# Shaping a minibinder against a DUF7352 protein

The target is a DUF7352 domain-containing protein from Oceanospirillaceae.

Target sequence: MNAIHKYRLEVSDSTNTLQLKEGYRVVRFEYLVAEKGLFMWVEEPLRADVPTCEAAFRVAMTGKPVAMSYEYLDTALDPFGPEAYHLFRVETERQVQSGPEPKLVHHQAA

Starting binder: SEEIRELEEEWAMQKEYYPRQKRLLKSLMRYAKREYEEAKAAGDKRRMKQYLRWYETAKRKYKRLIRQFAEAKREYRRRMRELSQ

Folding the sequences together gives this model.
């Protein structure tokens, strides 16, 4: 048995860190006008024997640098402006303890 | 009537919104396709997979947007007929 939970995410150079059930799946990423923000919907197991894990996400506007290791998940559009926001999964299992932010080498301009 | 005026204003906003989002999604598809081709030329299979997902995501949203615009137009026309009787 699974449930879908909604999480607010921030657009910034930093990561959004959440505690999610192992086996979670990101289902939707959208800008909500009424709440003036970006939200991620995540399907999560409800079983009590499923542990939580730390999951990290980055939201970046088009053209902003992101580390090459990030996994692209989805894009949300601002309904009132020209902005597009891109959702990435930041962490693989290993990198927990020291995370000097990666410095991106090039700006992405078309 | 005030209801007609409000409906016309709502439709006017939708006529600006949907073409703007369409242009944005098309530009995202072009961007992702270009990045995919560059990754392919560099032999970077990981980035190829990433930008293919990006392209297909934008394409799916584009198709949905086209359907939503057609529905908005039909809804506007229907409500205008009802209010104009």
């Amino acid at each position: 048995m699974n449930a879908i939970h909604k999480y607010r995410l921030e657009v910034s150079d930093s990561t959004n860190t959440l505690q999610l059930k192992e086996g979670y799946r990101v289902v939707r990423f959208e800008y909500l006008v009424a709440e003036k923000g970006l939200f991620m919907w995540v399907e999560e197991p409800l079983r009590a024997d499923v542990p939580t894990c730390e999951a990290a996400f980055r939201v970046a506007m088009t053209g902003k640098p992101v580390a090459m290791s990030y996994e692209y998940l989805d894009t949300a559009l601002d309904p009132f402006g020209p902005e597009a926001y891109h959702l990435f999964r930041v962490e693989t299992e290993r990198q927990v303890q020291s995370g000097p932010e990666p410095k991106l080498v090039h700006h992405q301009a078309a | 009537s005030e209801e007609i005026r409000e409906l016309e204003e709502e439709w006017a906003m939708q006529k600006e919104y949907y073409p703007r989002q369409k242009r944005l999604l098309k530009s995202l598809m072009r961007y992702a396709k270009r990045e995919y081709e560059e990754a392919k030329a560099a032999g970077d299979k990981r980035r190829m997979k990433q930008y293919l997902r990006w392209y297909e995501t934008a394409k799916r949203k584009y198709k949905r947007l086209i359907r939503q615009f057609a529905e908005a137009k039909r809804e506007y026309r229907r409500r205008m007929r009802e209010l104009s009787q």

Every structure and outcome here is a computed prediction rather than a laboratory measurement.

## The binder's first helix

The starting binder has no reliable pose, so its M13 and Y31 have no assignable contacts. Is M13F/Y31M a predicted downgrade? No, it is a large upgrade, and becomes the working design. The binder now docks with M31 against target H107 and Q108, while F13 finds no lasting partner. Flexible methionine may fit where tyrosine cannot, though neither mutation is tested alone.

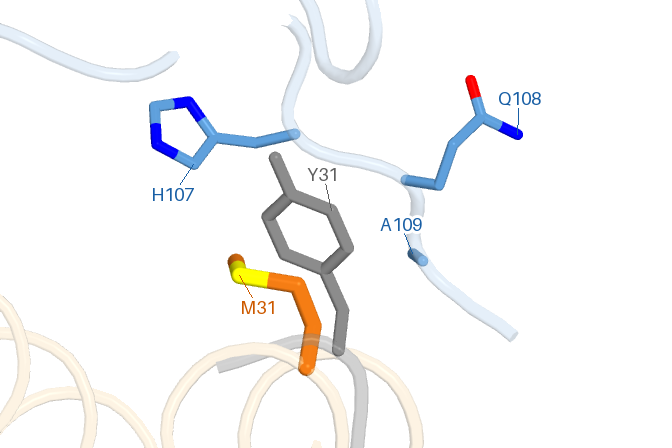
Y31M near target H107, Q108 and A109, with the old side chain gray, the new one orange and target residues blue. Only one of the repeated predictions is pictured each time, with dashes for its possible hydrogen bonds; a bond that most other predictions lack is treated as absent in the text.

Binder R20 hydrogen-bonds to the target's P79 backbone, L24 rests on target L77 and A84, and L28 on target H86. Is R20K/L24F/L28D a gain, loss or wash? A predicted loss. K20 loses its hold, F24 shifts to target P82, A109 and A110, and D28 only grazes H86. Trading leucine's packing for a short, charged side chain may contribute.

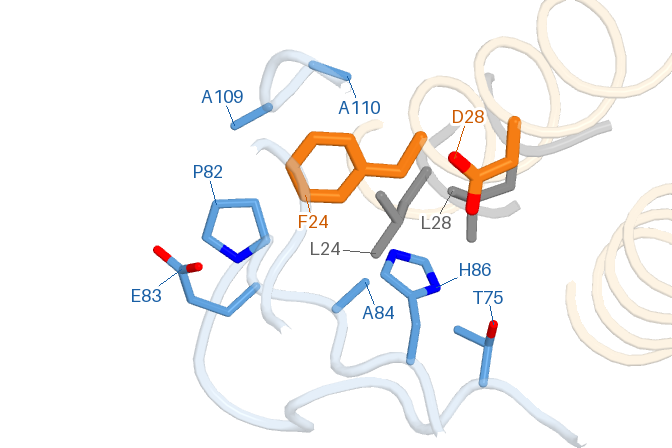
L24F and L28D among target P82, A84, H86, A109 and A110.

## The second helix and target Y72

Binder Y17 touches target P79, and W54 nestles among target Y72, H86, F88 and H107. Does predicted binding rise after Y17M/W54I? No, it falls. M17 still meets P79, but I54 keeps only Y72. Isoleucine probably cannot span this aromatic patch as tryptophan does.

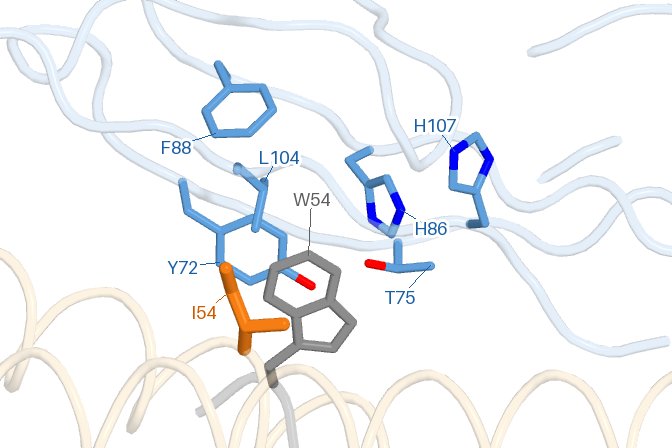
W54I beside target Y72, H86, F88 and H107.

Binder Q50 hydrogen-bonds to the target's Y70 backbone and leans on its Y72. Should Q50N count as a downgrade? No, it is a large predicted upgrade and joins the working design. N50 lies against target E71 and Y72 and bonds to the Y72 backbone. Binder K61 also reaches target T75, though R20 and L24 give up contacts. The amide, one carbon shorter, seems better placed for this strand's backbone.

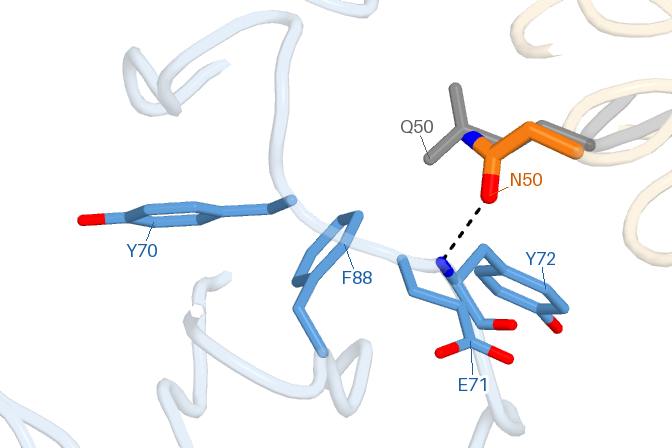
Q50N alongside target Y70, E71 and Y72.

## Around the target's tail

Binder R34 skims target Q108 and A110, W54 fills the aromatic patch, and R64 brushes target E30. Does R34L/W54Y/R64K gain, lose or break even? It loses heavily in the prediction, leaving no dependable pose. Shrinking W54 is again a suspect, but three positions change together.

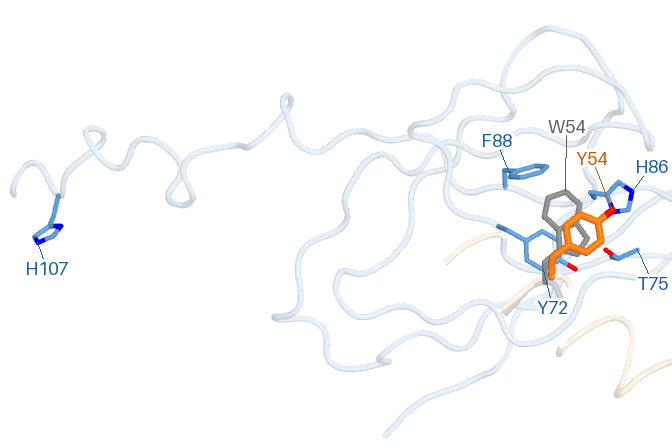
W54Y among target Y72, H86, F88 and H107.

Binder Y51 both presses against and hydrogen-bonds to target H107, which E35 just reaches. Does modelled binding rise with E35V/Y51M? No, it falls sharply. Neither new residue keeps a steady contact. Methionine lacks tyrosine's ring and hydroxyl, which likely costs the grip on H107.

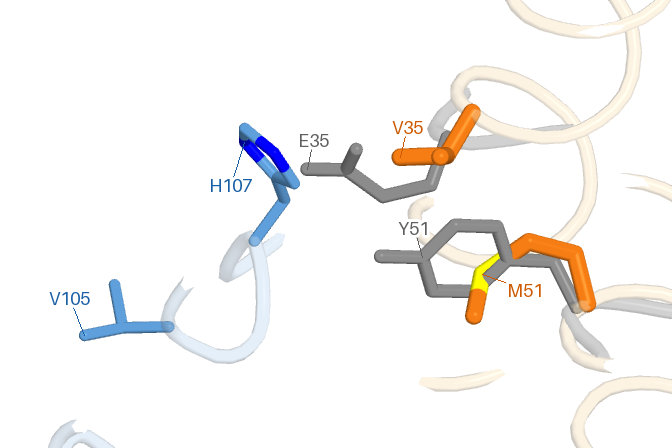
Y51M and E35V near target V105 and H107.

Binder S27 sits against target A109 and A110, sharing a backbone-to-backbone hydrogen bond with the latter. Is S27A a step down? No, it is predicted to be a lateral move, and is not kept. A27 retains only A109, while binder L24 regains target A84. Serine's hydroxyl appears dispensable.

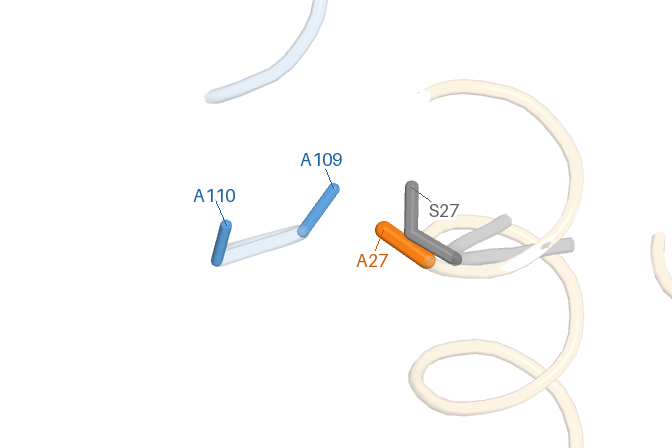
S27A next to target A109 and A110.

## The first helix across the target's strands and loops

Binder R20 now touches target P82, L28 meets target H86, and R30 lies on target A110, bonding to its backbone. Gain, loss or wash for R20Y/L28Y/R30K? A computed loss. Y20 keeps P82, and Y28 adds target A84, A109 and a hydrogen bond to T62, but K30 disengages. Losing arginine's hold on the tail may outweigh the added packing.

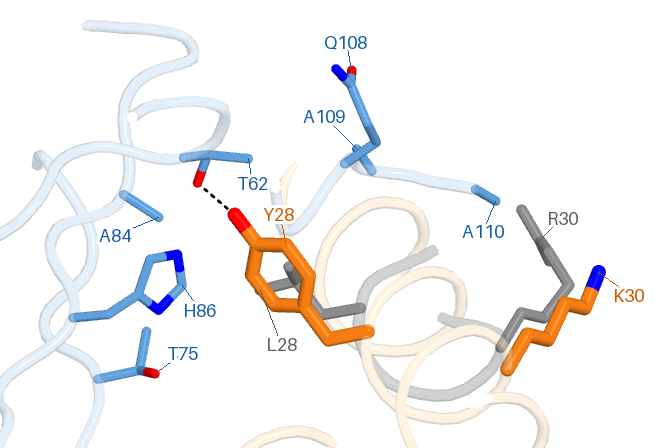
L28Y and R30K with target T62, A84, H86, A109 and A110.

Binder Q21 bonds to the target's D78 backbone, and Y51 holds target H107. Is binding expected to rise after Q21Y/Y51I? No, it drops steeply, and the candidate cannot be placed reliably. Removing Y51 is a plausible cause once more, although a bulky ring at 21 could also interfere.

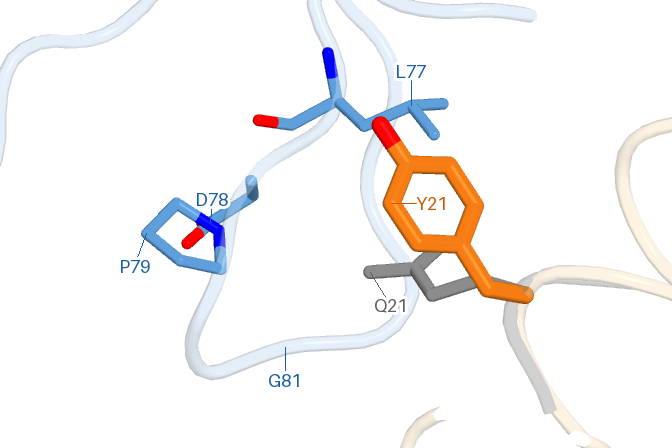
Q21Y laid onto the earlier design's pose, near target L77, D78 and P79.

Binder L25 contacts target L77, and R47 contacts target M68. Is L25M/R47K a downgrade? Yes, the predicted setback is large. Both new residues keep those partners, and binder L65 also reaches L77, so the contacts do not explain the result.

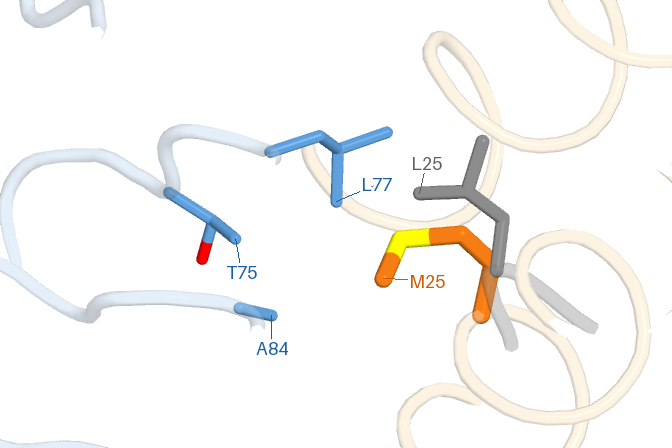
L25M beside target T75, L77 and A84.

## Target L73 and the loop around P79

Binder R53 lies across target Y72 and L73, bonding to the L73 backbone. Is R53Q a gain, loss or wash? A predicted wash, so R53 stays. Q53 preserves the bond and the Y72 contact, suggesting that positive charge is unnecessary here.

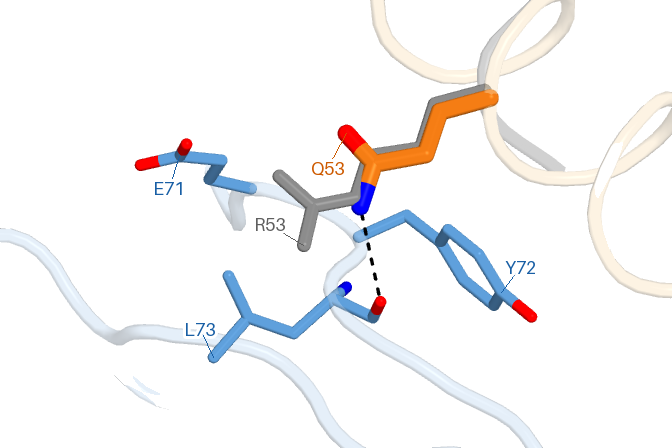
R53Q near target E71, Y72 and L73.

Does shortening binder Q21, the partner of the target's D78 backbone, raise predicted binding in Q21N? No, it stays flat, and the candidate is set aside. N21 settles on target L77, while binder F13 meets target P79 and R20 bonds to the target's G81 backbone. These contacts may offset the lost bond.

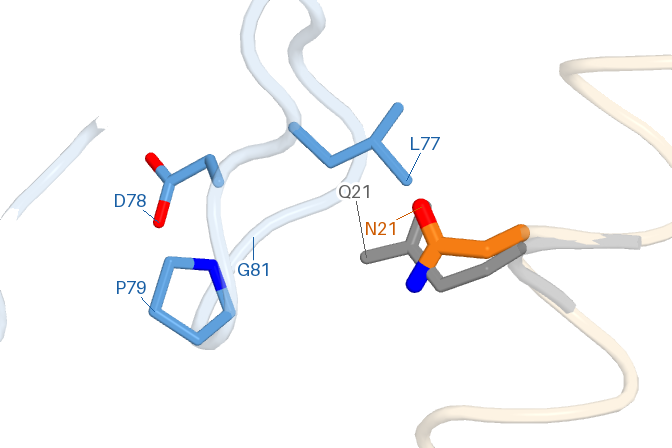
Q21N with target L77, D78, P79 and G81.

Binder F13 only brushes target P79. Should F13L be considered a downgrade? No, the prediction hardly moves, and F13 remains. L13 has no stable contact, and there is probably little to lose at this edge.

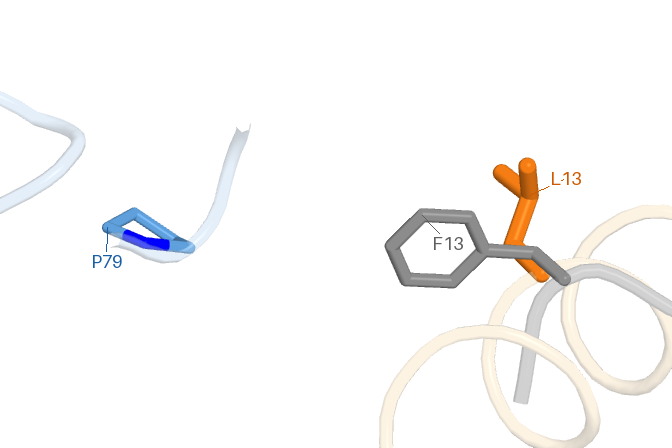
F13L near target P79.

## The target's L77, A84 and H86

Binder L25 and L28 rest on target L77 and H86, respectively. Does L25F/L28R gain, lose or draw? It is a severe predicted loss, with no trustworthy pose. The larger side chains may crowd the target's strands, but their effects cannot be separated.

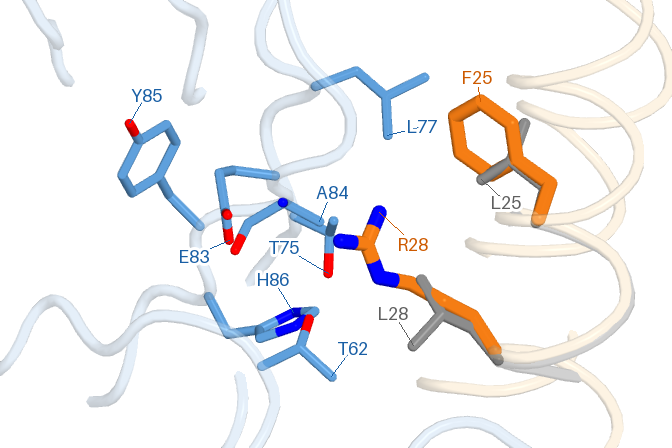
L28R and L25F laid onto the earlier design's pose, by target L77, A84 and H86.

Binder L24 skims target L77 and P82 through A84, S27 meets target A109 and A110, and E35 grazes target H107. Does computed binding rise with L24V/S27A/E35S? No, it holds level, leaving the working design unchanged. V24 touches P82, A27 keeps A109, and S35 still grazes H107. These positions seem to tolerate smaller residues.

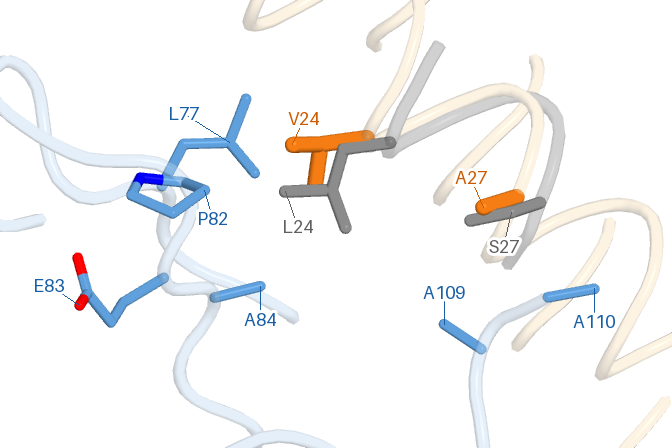
L24V and S27A among target L77, P82, A84, A109 and A110.

Binder L28 touches target H86, while R53 engages target Y72 and L73. Is L28Q/R53H a step backward? No, it is a predicted sideways step and is not adopted. Both replacements preserve those contacts, including the bond to the L73 backbone. Binder W54 loses H86, perhaps balanced by new contacts such as Y17's bond to the target's D78 backbone.

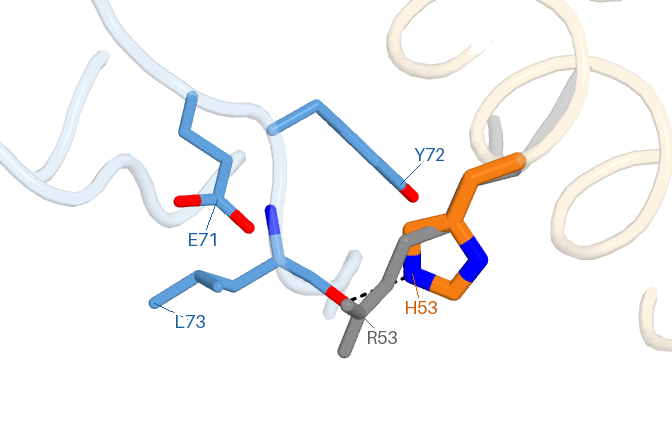
R53H beside target E71, Y72 and L73.

## Side chains along both helices

Binder R53 has its packing and backbone bond at target Y72 and L73, whereas binder Q68 has no regular partner. Gain, loss or wash for R53F/Q68E? A predicted gain, and both mutations are carried forward. F53 covers Y72 and L73 without the hydrogen bond, E68 stays unengaged, and binder R20 recovers its bond to the target's P79 backbone. A nonpolar ring plausibly suits these neighbours, though the reduced positive charge from both mutations could matter too.

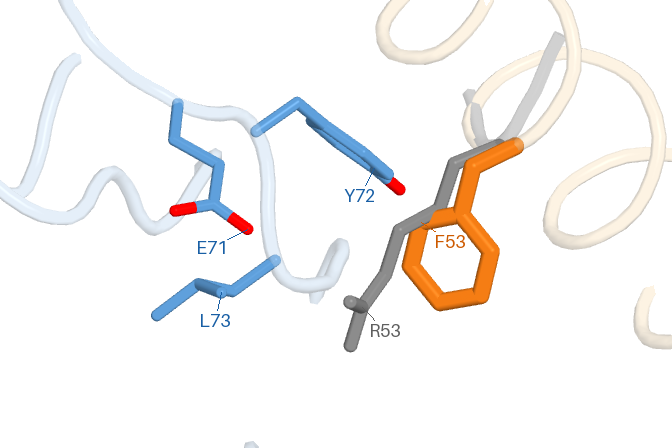
R53F alongside target E71, Y72 and L73.

In this working design, Y17 rests on target P79, L24 on target L77 and A84, and E35 on target H107. Does predicted binding rise after Y17V/L24M/E35M? Yes, it rises, and all three are kept. V17 holds P79, M24 holds A84, and M35 holds H107. Binder R20 adds contact with target P82 and a bond to the G81 backbone, while Q21 loses its bond to target D78. Nonpolar packing and a better-seated R20 may help, but no single mutation can take the credit.

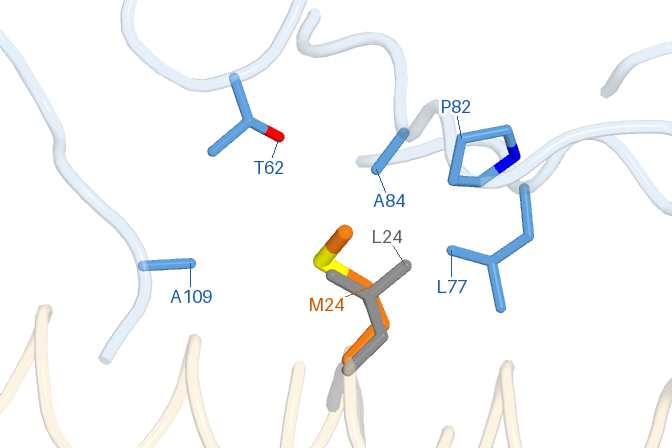
L24M near target L77, P82, A84 and A109.

## The whole interface

That candidate is the best overall, predicted to be far better than the start and to form a confidently placed interface. It carries M13F/Y17V/L24M/Y31M/E35M/Q50N/R53F/Q68E.

Final binder: SEEIRELEEEWAFQKEVYPRQKRMLKSLMRMAKRMYEEAKAAGDKRRMKNYLFWYETAKRKYKRLIREFAEAKREYRRRMRELSQ

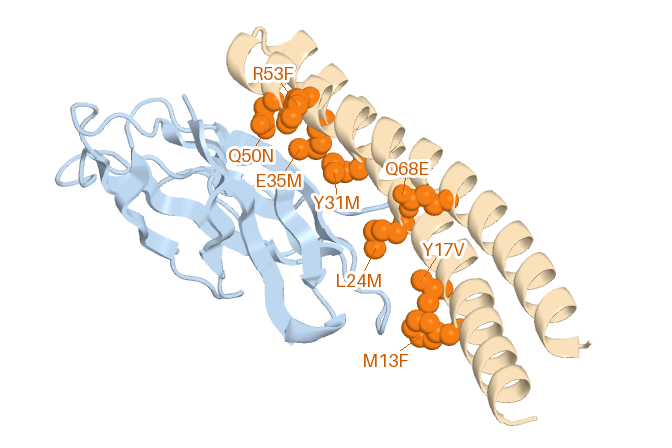
The final complex, with the target pale blue, the binder pale orange and side chains that differ from the start as orange spheres.

On the binder's second helix, the predictions favor tryptophan at 54 to span target Y72, H86, F88 and H107, and tyrosine at 51 to bond to H107. Asparagine at 50, bonding to the Y72 backbone, is the only improvement traced to a single mutation. Position 53 accepts several side chains, with phenylalanine in the best design.

On the first helix, they favor leucines at 25 and 28 against target L77 and H86, although glutamine at 28 appears tolerated. Methionines at 24, 31 and 35 suit target A84, H107 and Q108, while arginines at 20 and 30 reach the backbone of the target's P79 loop and tail. Binder positions 13 and 27 look forgiving.

The predictions argue against replacing binder W54 or Y51, changing L25, or putting a charged or bulky residue at 28, with the caution that each of these is tested only alongside other mutations.